The target was the hydrogenase maturation factor HypA from Moorellaceae.

Target sequence: MVHELALAQEAVRLVARDATRRGCQQVTRVKLRCGELTAVLPEAVRLAFTCASRGTLLEGAVLDIATTPARALCSSCGVEFRPEEWLLLCPRCHTPGARLLSGREMEVVSYEGK

Starting minibinder sequence: DLIFLDEYINEKGELVRRYKETTIMKGKNGKTYRVDIIYEIHYYDTEDFVGFKVITTINTYEQ

The predicted pose of the binder on its target:
């Protein structure tokens, strides 16, 4: 499982460094894109971000999270489905380990500062 | 536990760090599976943007 606090700390570190280099005094918004199956839950990320941003120029910033739907393709029977859990179990033939087509990425997209 | 696997520079010149986590899950069919989850963290630093992207790979094995 990816640790939301570690990812939030890394995001804060990178954004703070870039914002300082550009002369920003405060970061007001950070935008993330988060796939449904990255093991990164939006509410856990928000909490981790609040904790990680404390005492930095990102403190109080709005965290805007866009969720990317997960889609998987069963290599056995060809059914495309929305997986609900890490097993990626095909709803038709019950074969696990389907191929993820989307929903496996998490990315820091942008930030705004003043 | 999250286990560090390796790191390397990819074809785009980006640093990539890889980590693995293993868990046991029970399917609706009652069978038990080992699930290996691999996280790739791609770091990028350009004049326009500094950030990272996490790409997750899931490998499932019936026990």
């Amino acid at each position: 499982m990816v640790h939301e606090l570690a990812l939030a700390q890394e995001a804060v570190r990178l954004v703070a460094r870039d914002a300082t280099r550009r002369g920003c005094q405060q970061v007001t918004r950070v935008k993330l894109r988060c796939g449904e199956l990255t093991a990164v839950l939006p509410e856990a990320v928000r909490l981790a971000f609040t904790c990680a941003s404390r005492g930095t120029l990102l403190e109080g910033a709005v965290l805007d999270i866009a969720t990317t739907p997960a889609r998987a393709l069963c290599s056995s029977c060809g059914v495309e489905f929305r997986p609900e859990e890490w097993l990626l179990l095909c709803p038709r033939c019950h074969t696990p380990g389907a191929r993820l087509l989307s929903g496996r990425e998490m990315e820091v997209v942008s930030y705004e500062g003043k | 536990d999250l286990i560090f696997l390796d790191e390397y520079i990819n074809e785009k010149g980006e640093l990539v760090r890889r980590y693995k986590e293993t868990t046991i899950m029970k399917g609706k069919n009652g069978k038990t599976y080992r699930v290996d989850i691999i996280y790739e963290i791609h770091y990028y630093d350009t004049e326009d943007f500094v950030g990272f992207k996490v790409i997750t790979t899931i490998n499932t094995y019936e026990q």

All structures and binding outcomes were computed, and none was measured.

Carrying p.Thr56Leu, the binder was predicted to bind better than the starting design. In the binder's fourth strand, Thr56 had rested against target Thr38 and formed a backbone hydrogen bond with target Arg104. Leucine kept that bond and packed against Arg104 instead, probably burying more nonpolar surface beside the paired strands. This design became the template, the best design so far and the basis for further mutations.

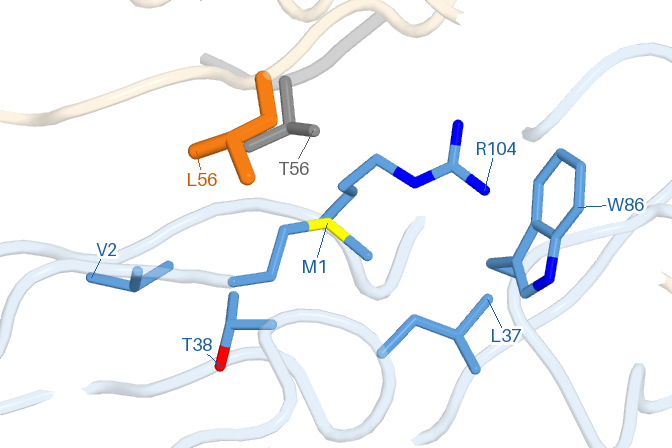
The p.Thr56Leu site is shown with the old side chain in gray, the new one in orange, and target residues including Leu37, Thr38 and Arg104 in blue. Only one of the repeated predictions is pictured each time, with dashes for its possible hydrogen bonds; a bond that most other predictions lack is treated as absent in the text.

Next to the template, the p.Tyr33Phe + p.Phe49Leu variant was predicted to bind far worse. Binder Tyr33 had lain against target Trp86 and Leu87, and binder Phe49 along target residues Val108 to Tyr111. The variant could not be placed reliably, so the effects of removing a hydroxyl and an aromatic ring remained unresolved.

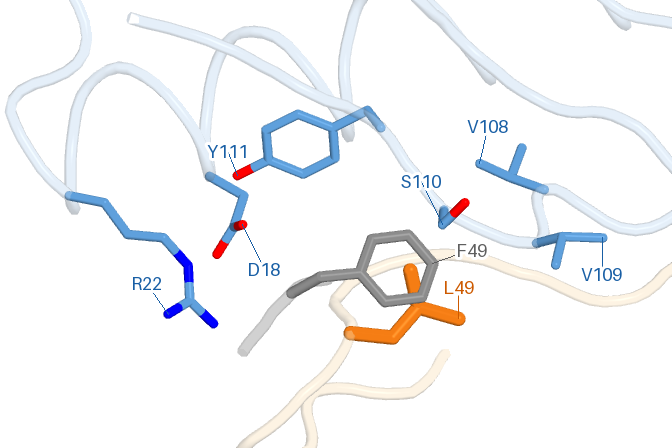
The p.Phe49Leu site is shown with target Asp18, Arg22 and Val108 to Tyr111.

The p.Thr46Ile variant was expected to associate about as readily as the template, and was not retained. Threonine in this binder loop had only grazed target Arg22, and isoleucine only grazed target Glu107, suggesting that added hydrophobicity had little surface to act on.

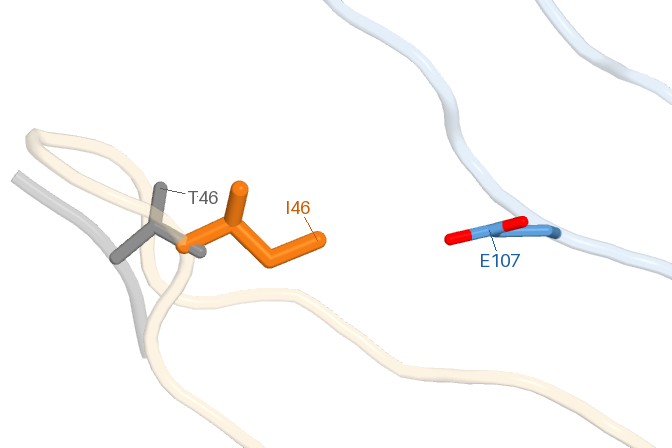
The p.Thr46Ile site is shown beside target Glu107.

The p.Tyr39Ile variant roughly kept the template's predicted affinity. In the binder's third strand, Tyr39 had hydrogen-bonded to the backbone of target Met1, whereas isoleucine made no persistent contact. That bond therefore appeared dispensable, and the template was unchanged.

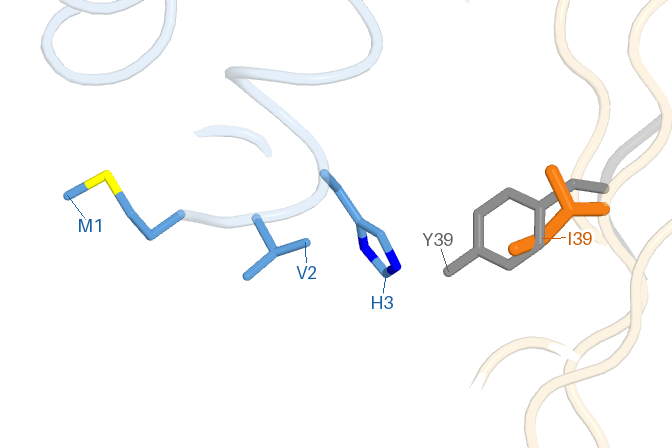
The p.Tyr39Ile site is shown with target Met1, Val2 and His3.

Carrying p.Phe49Leu + p.Phe52Asp, the binder was modelled as binding worse than the template. Binder Phe52 had bridged the target helix (Leu7, Glu10, Ala11, Leu14) and strand (Val108), but aspartate reached only Leu14 and lost the backbone bond to Val108. Binder Leu49 also covered less of that strand. A carboxylate probably suited this largely nonpolar patch poorly, although neither mutation was tested alone.

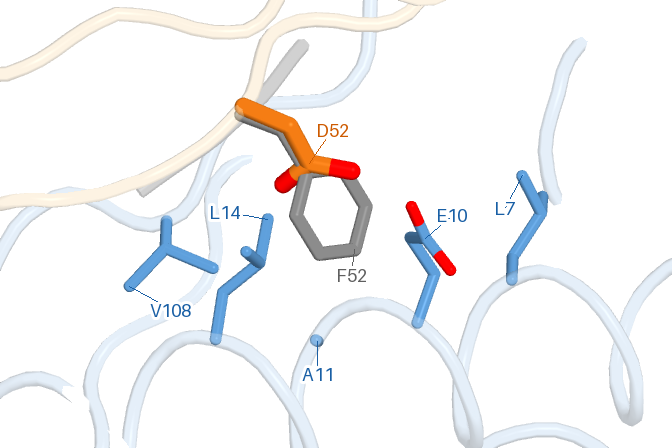
The p.Phe52Asp site is shown with target Leu7, Glu10, Ala11, Leu14 and Val108.

Compared with the template, the p.Lys28Pro variant was predicted to bind about equally well, and was not adopted. The binder loop gave up a salt bridge to target Glu84 and a hydrogen bond to Glu85, while proline settled against target Leu89. The new packing may have offset these losses.

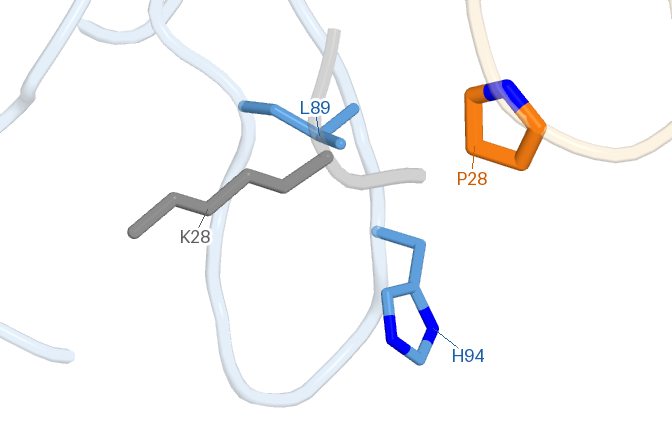
The p.Lys28Pro site is shown with target Leu89 and His94, the old binder overlaid on the new pose.

The p.Tyr33Gln + p.Leu56Gln variant was expected to associate far less readily than the template. Polar amides replaced the binder's ring beside target Trp86 and Leu87 and its leucine beside target Arg104. Loss of nonpolar packing was a plausible cause, but no dependable complex emerged to show which site mattered.

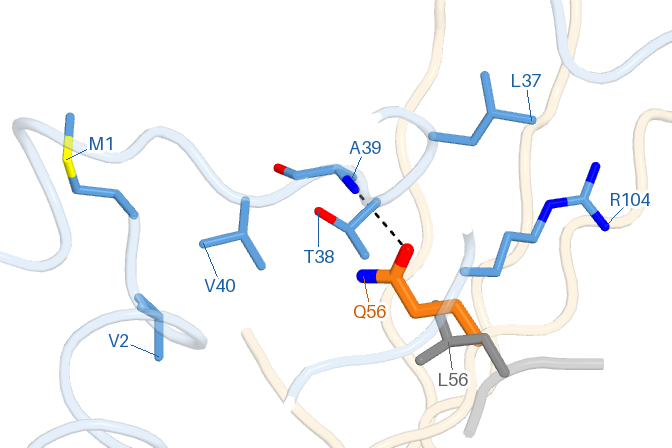
The p.Leu56Gln site is shown with target Leu37, Thr38 and Arg104.

The p.Phe49Leu + p.Lys53Glu variant lost predicted affinity relative to the template. Binder Leu49 merely brushed target Val109, where phenylalanine had lain along the strand. Binder Lys53 had sat against target Glu105 and Glu107, and glutamate now put a like charge near Glu107. Reduced packing and repulsion may both have contributed.

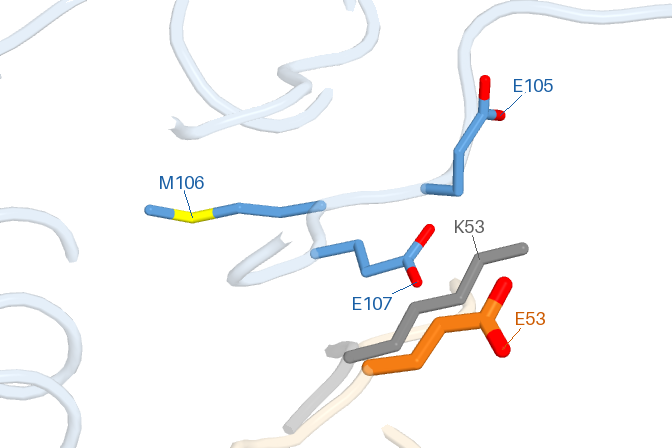
The p.Lys53Glu site is shown with target Glu105, Met106 and Glu107.

With p.Val50Ser + p.Phe52His, the binder was predicted to bind better than the template. Binder Val50 had simply touched target Asp18, whereas serine formed a backbone hydrogen bond to it and another hydrogen bond to target Arg21. Binder His52 retained packing only on target Ala11 and Leu14 and lost the backbone bond to Val108. The polar bonds to the charged end of the helix may have outweighed that loss, though the mutations were not separated. Both entered the template.

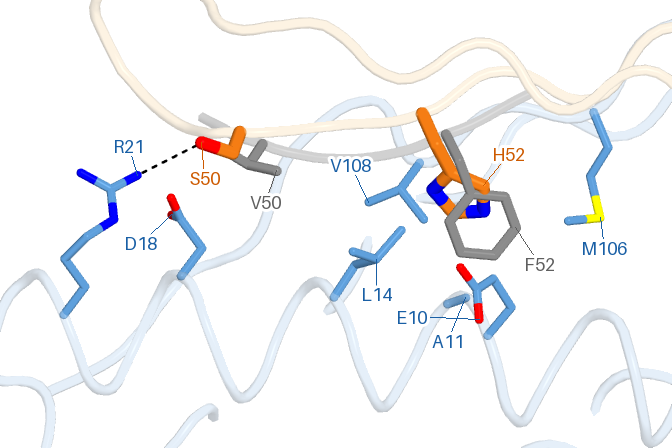
The p.Val50Ser + p.Phe52His sites are shown with target Ala11, Leu14, Asp18, Arg21 and Val108.

Against this template, the p.Tyr39Val + p.Thr60Phe variant was computed to bind far worse. Binder Tyr39 had been marginal to the interface, while binder Thr60 had rested on target Pro96. Since isoleucine had earlier been tolerated at position 39, crowding by the new ring seemed the likelier cause, but there was no trustworthy pose to confirm it.

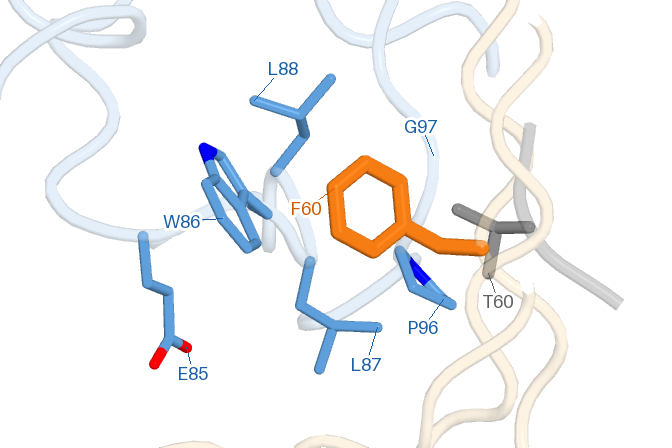
The p.Thr60Phe site is shown overlaid on the earlier pose, with target Trp86, Leu87, Leu88 and Pro96.

The p.Phe49Tyr + p.Lys53Met variant was predicted to associate much less readily than the template. Binder Phe49 had contacted target Val109 and Tyr111, and binder Lys53 had formed a salt bridge with target Glu105. The binder now sat differently, its Met53 against target Glu112 and its Tyr49 scarcely reaching target Thr28, Gly113 and Lys114. Either the lost charge or the added hydroxyl could have disfavored the original arrangement.

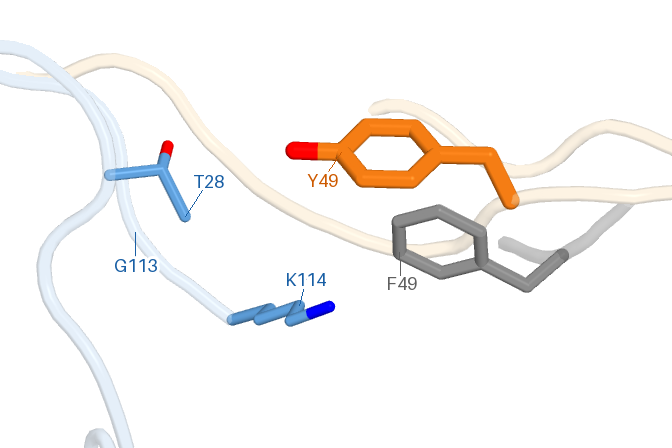
The p.Phe49Tyr site is shown with target Thr28, Gly113 and Lys114, the old binder overlaid on the new pose.

The p.Ile37Asn + p.Thr46Gln variant was expected to lose affinity relative to the template. Binder Asn37 still met target Trp86, as isoleucine had, and binder position 46 stayed peripheral. An amide was presumably a poorer partner for the indole ring, although contacts also shifted elsewhere.

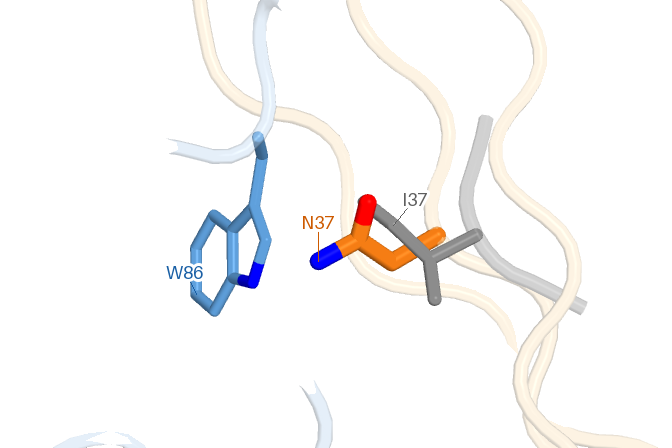
The p.Ile37Asn site is shown beside target Trp86.

Carrying p.Ser50Pro + p.Leu56Val, the binder was predicted to bind worse than the template. Binder Pro50 touched target Asp18 but lacked serine's hydrogen bonds to Asp18 and Arg21. Binder Val56 preserved the packing on target Thr38 and the bonds to target Arg104, which pointed tentatively to proline as the costlier change.

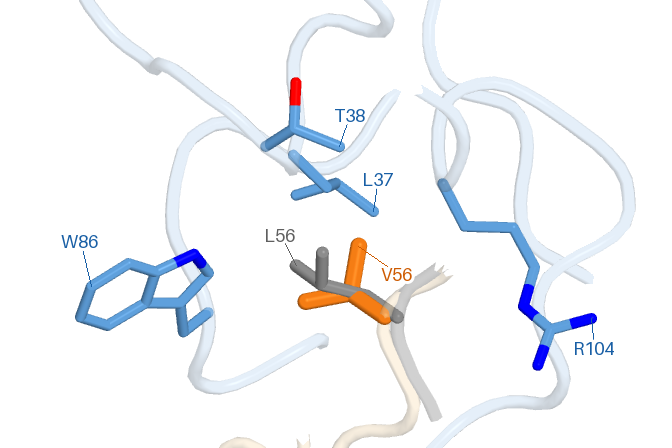
The p.Leu56Val site is shown with target Leu37, Thr38, Trp86 and Arg104.

Next to the template, the p.Tyr33His + p.His52Tyr variant was modelled as binding far worse. Binder Tyr33 had covered target Leu87 and Pro96, and binder His52 had met target Ala11 and Leu14. With no credible placement of the variant, the contacts could not explain the result.

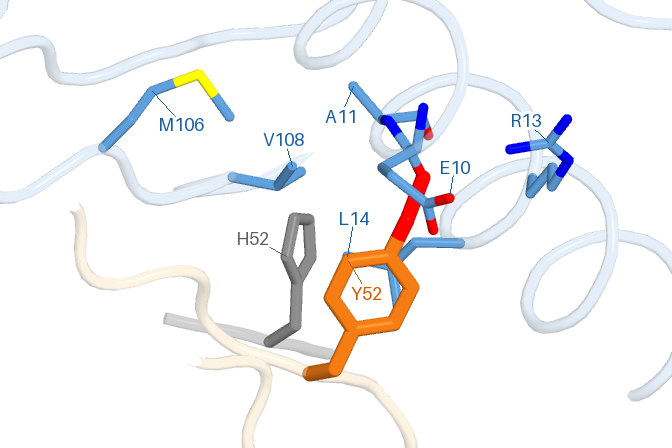
The p.His52Tyr site is shown with target Glu10, Ala11, Leu14 and Val108.

The p.Tyr39Asp + p.Asp48Ser variant was expected to associate less readily than the template. Binder Asp39 hydrogen-bonded to target His3, which tyrosine had hardly touched, and binder Ser48 kept the backbone bond to target Arg22. These contacts did not account for the decline, although binder Glu21 did lose contact with target Trp86.

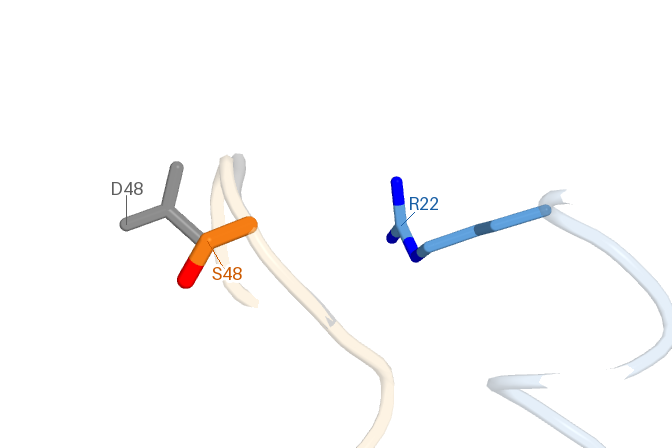
The p.Asp48Ser site is shown beside target Arg22.

The p.Thr23Glu + p.His52Met variant gained predicted affinity over the template. In the binder's second strand, Glu23 packed against target Trp86, which threonine had only skimmed. Binder Met52 kept histidine's contacts with target Ala11 and Leu14, added Glu10 and Val108, and restored the backbone bond to Val108. Its flexible, nonpolar chain plausibly fitted between helix and strand, though either mutation could have supplied the gain. Both entered the template.

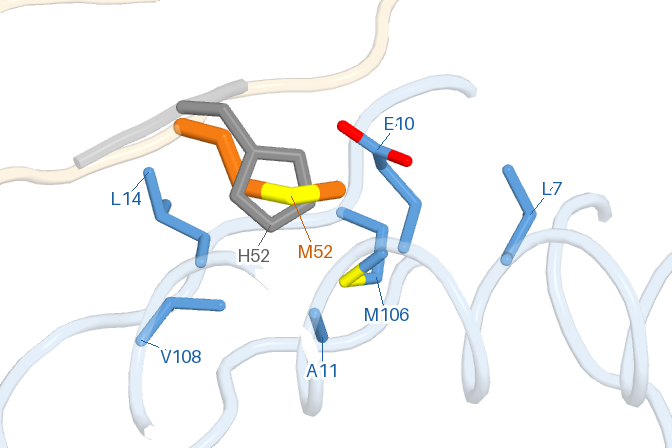
The p.His52Met site is shown with target Glu10, Ala11, Leu14 and Val108.

With p.Met52Phe + p.Leu56Lys, the binder was predicted to bind far worse than the updated template. No reliable complex was obtained. Binder Leu56 had nestled among target Leu37, Thr38 and Arg104, so lysine would have brought a positive charge to a partly nonpolar site beside an arginine. This seemed the likelier cause, because earlier templates had accommodated Phe52.

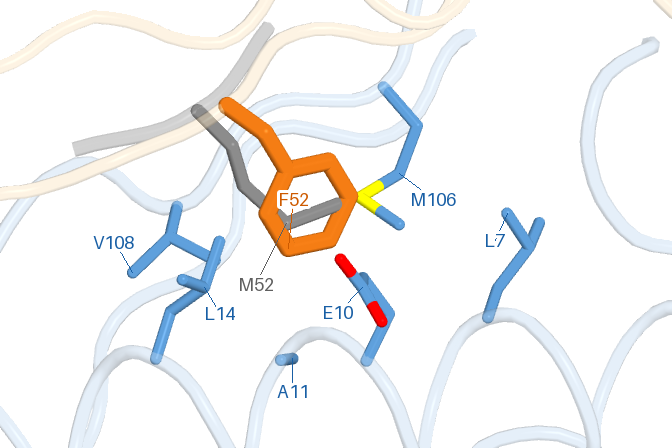
The p.Met52Phe site is shown with target Leu7, Ala11, Leu14 and Val108.

Compared with the template, the p.Tyr44His + p.Gly51Leu variant was computed to bind worse. Binder Tyr44 had hydrogen-bonded to target Glu107, whereas the shorter histidine made no lasting contact. Binder Leu51 reached target Tyr111, unlike glycine, but binder Phe49 lost contact with target Val109. The added packing apparently did not make up for these losses.

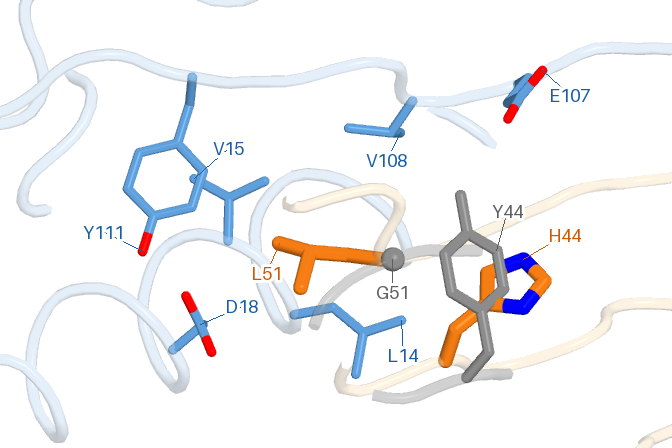
The p.Tyr44His + p.Gly51Leu sites are shown with target Leu14, Glu107 and Tyr111.

The p.Leu2Ser + p.Lys53Glu variant was predicted to lose affinity relative to the template. Binder Leu2 had made only a glancing contact with target Ala6, which serine lacked. Glutamate at binder position 53 removed the salt bridge to target Glu105 and lay near target Glu107, making charge reversal the more plausible explanation.

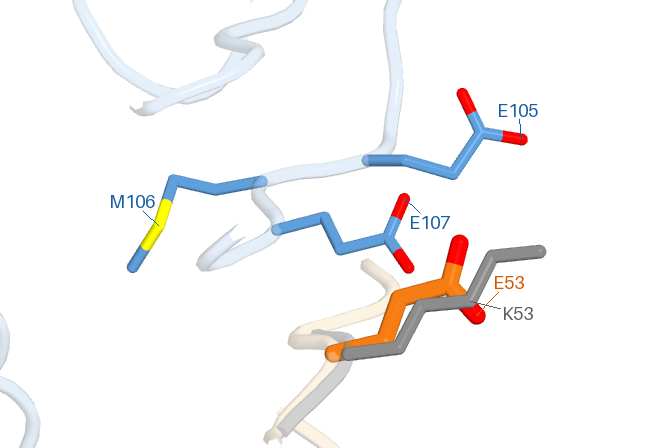
The p.Lys53Glu site is shown alongside target Glu105, Met106 and Glu107.

The best design overall carried p.Thr23Glu + p.Val50Ser + p.Phe52Met + p.Thr56Leu and was predicted, with a confidently modelled interface, to bind far better than the starting design.

Final sequence: DLIFLDEYINEKGELVRRYKETEIMKGKNGKTYRVDIIYEIHYYDTEDFSGMKVILTINTYEQ

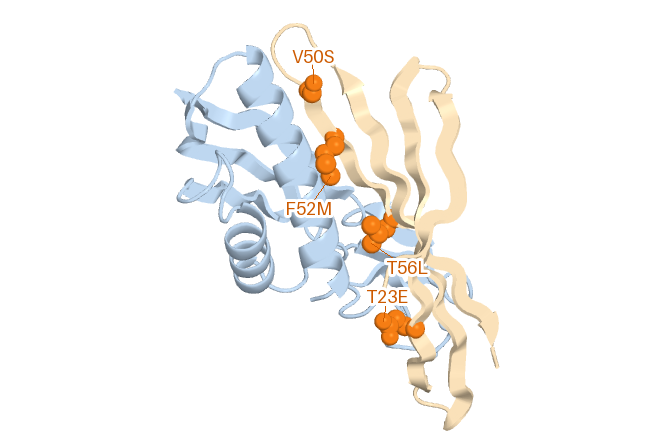
The whole final complex is shown with the target in pale blue, the binder in pale orange, and side chains that differ from the start as orange spheres.

Taken together, the predictions favored a binder whose fourth strand paired with the target backbone, joining binder positions 52, 54 and 56 to target Val108, Met106 and Arg104. Nonpolar side chains occupied all three in the best design, although only leucine at 56 was shown to help on its own, and histidine at 52 had also featured in an improvement. Around this core, the favored binder offered polar partners to charged target residues: Ser50 to Asp18 and Arg21, Lys53 to Glu105, and Tyr44 to Glu107. On the flanks, binder Phe49 lay along the target strand, while binder Met25, Tyr33, Val35, Ile37 and Ile58 gave a largely hydrophobic surface to the target loop around Trp86 and Leu87, with binder Glu23 alongside.

The predictions disfavored designs that replaced binder Tyr33, Phe49 or Lys53, or that introduced asparagine at 37, proline at 50, aspartate or tyrosine at 52, glutamine or lysine at 56, or phenylalanine at 60. These cautions all came from paired mutations and so remained inferences. Single mutations at binder positions 28, 39 and 46 made little predicted difference.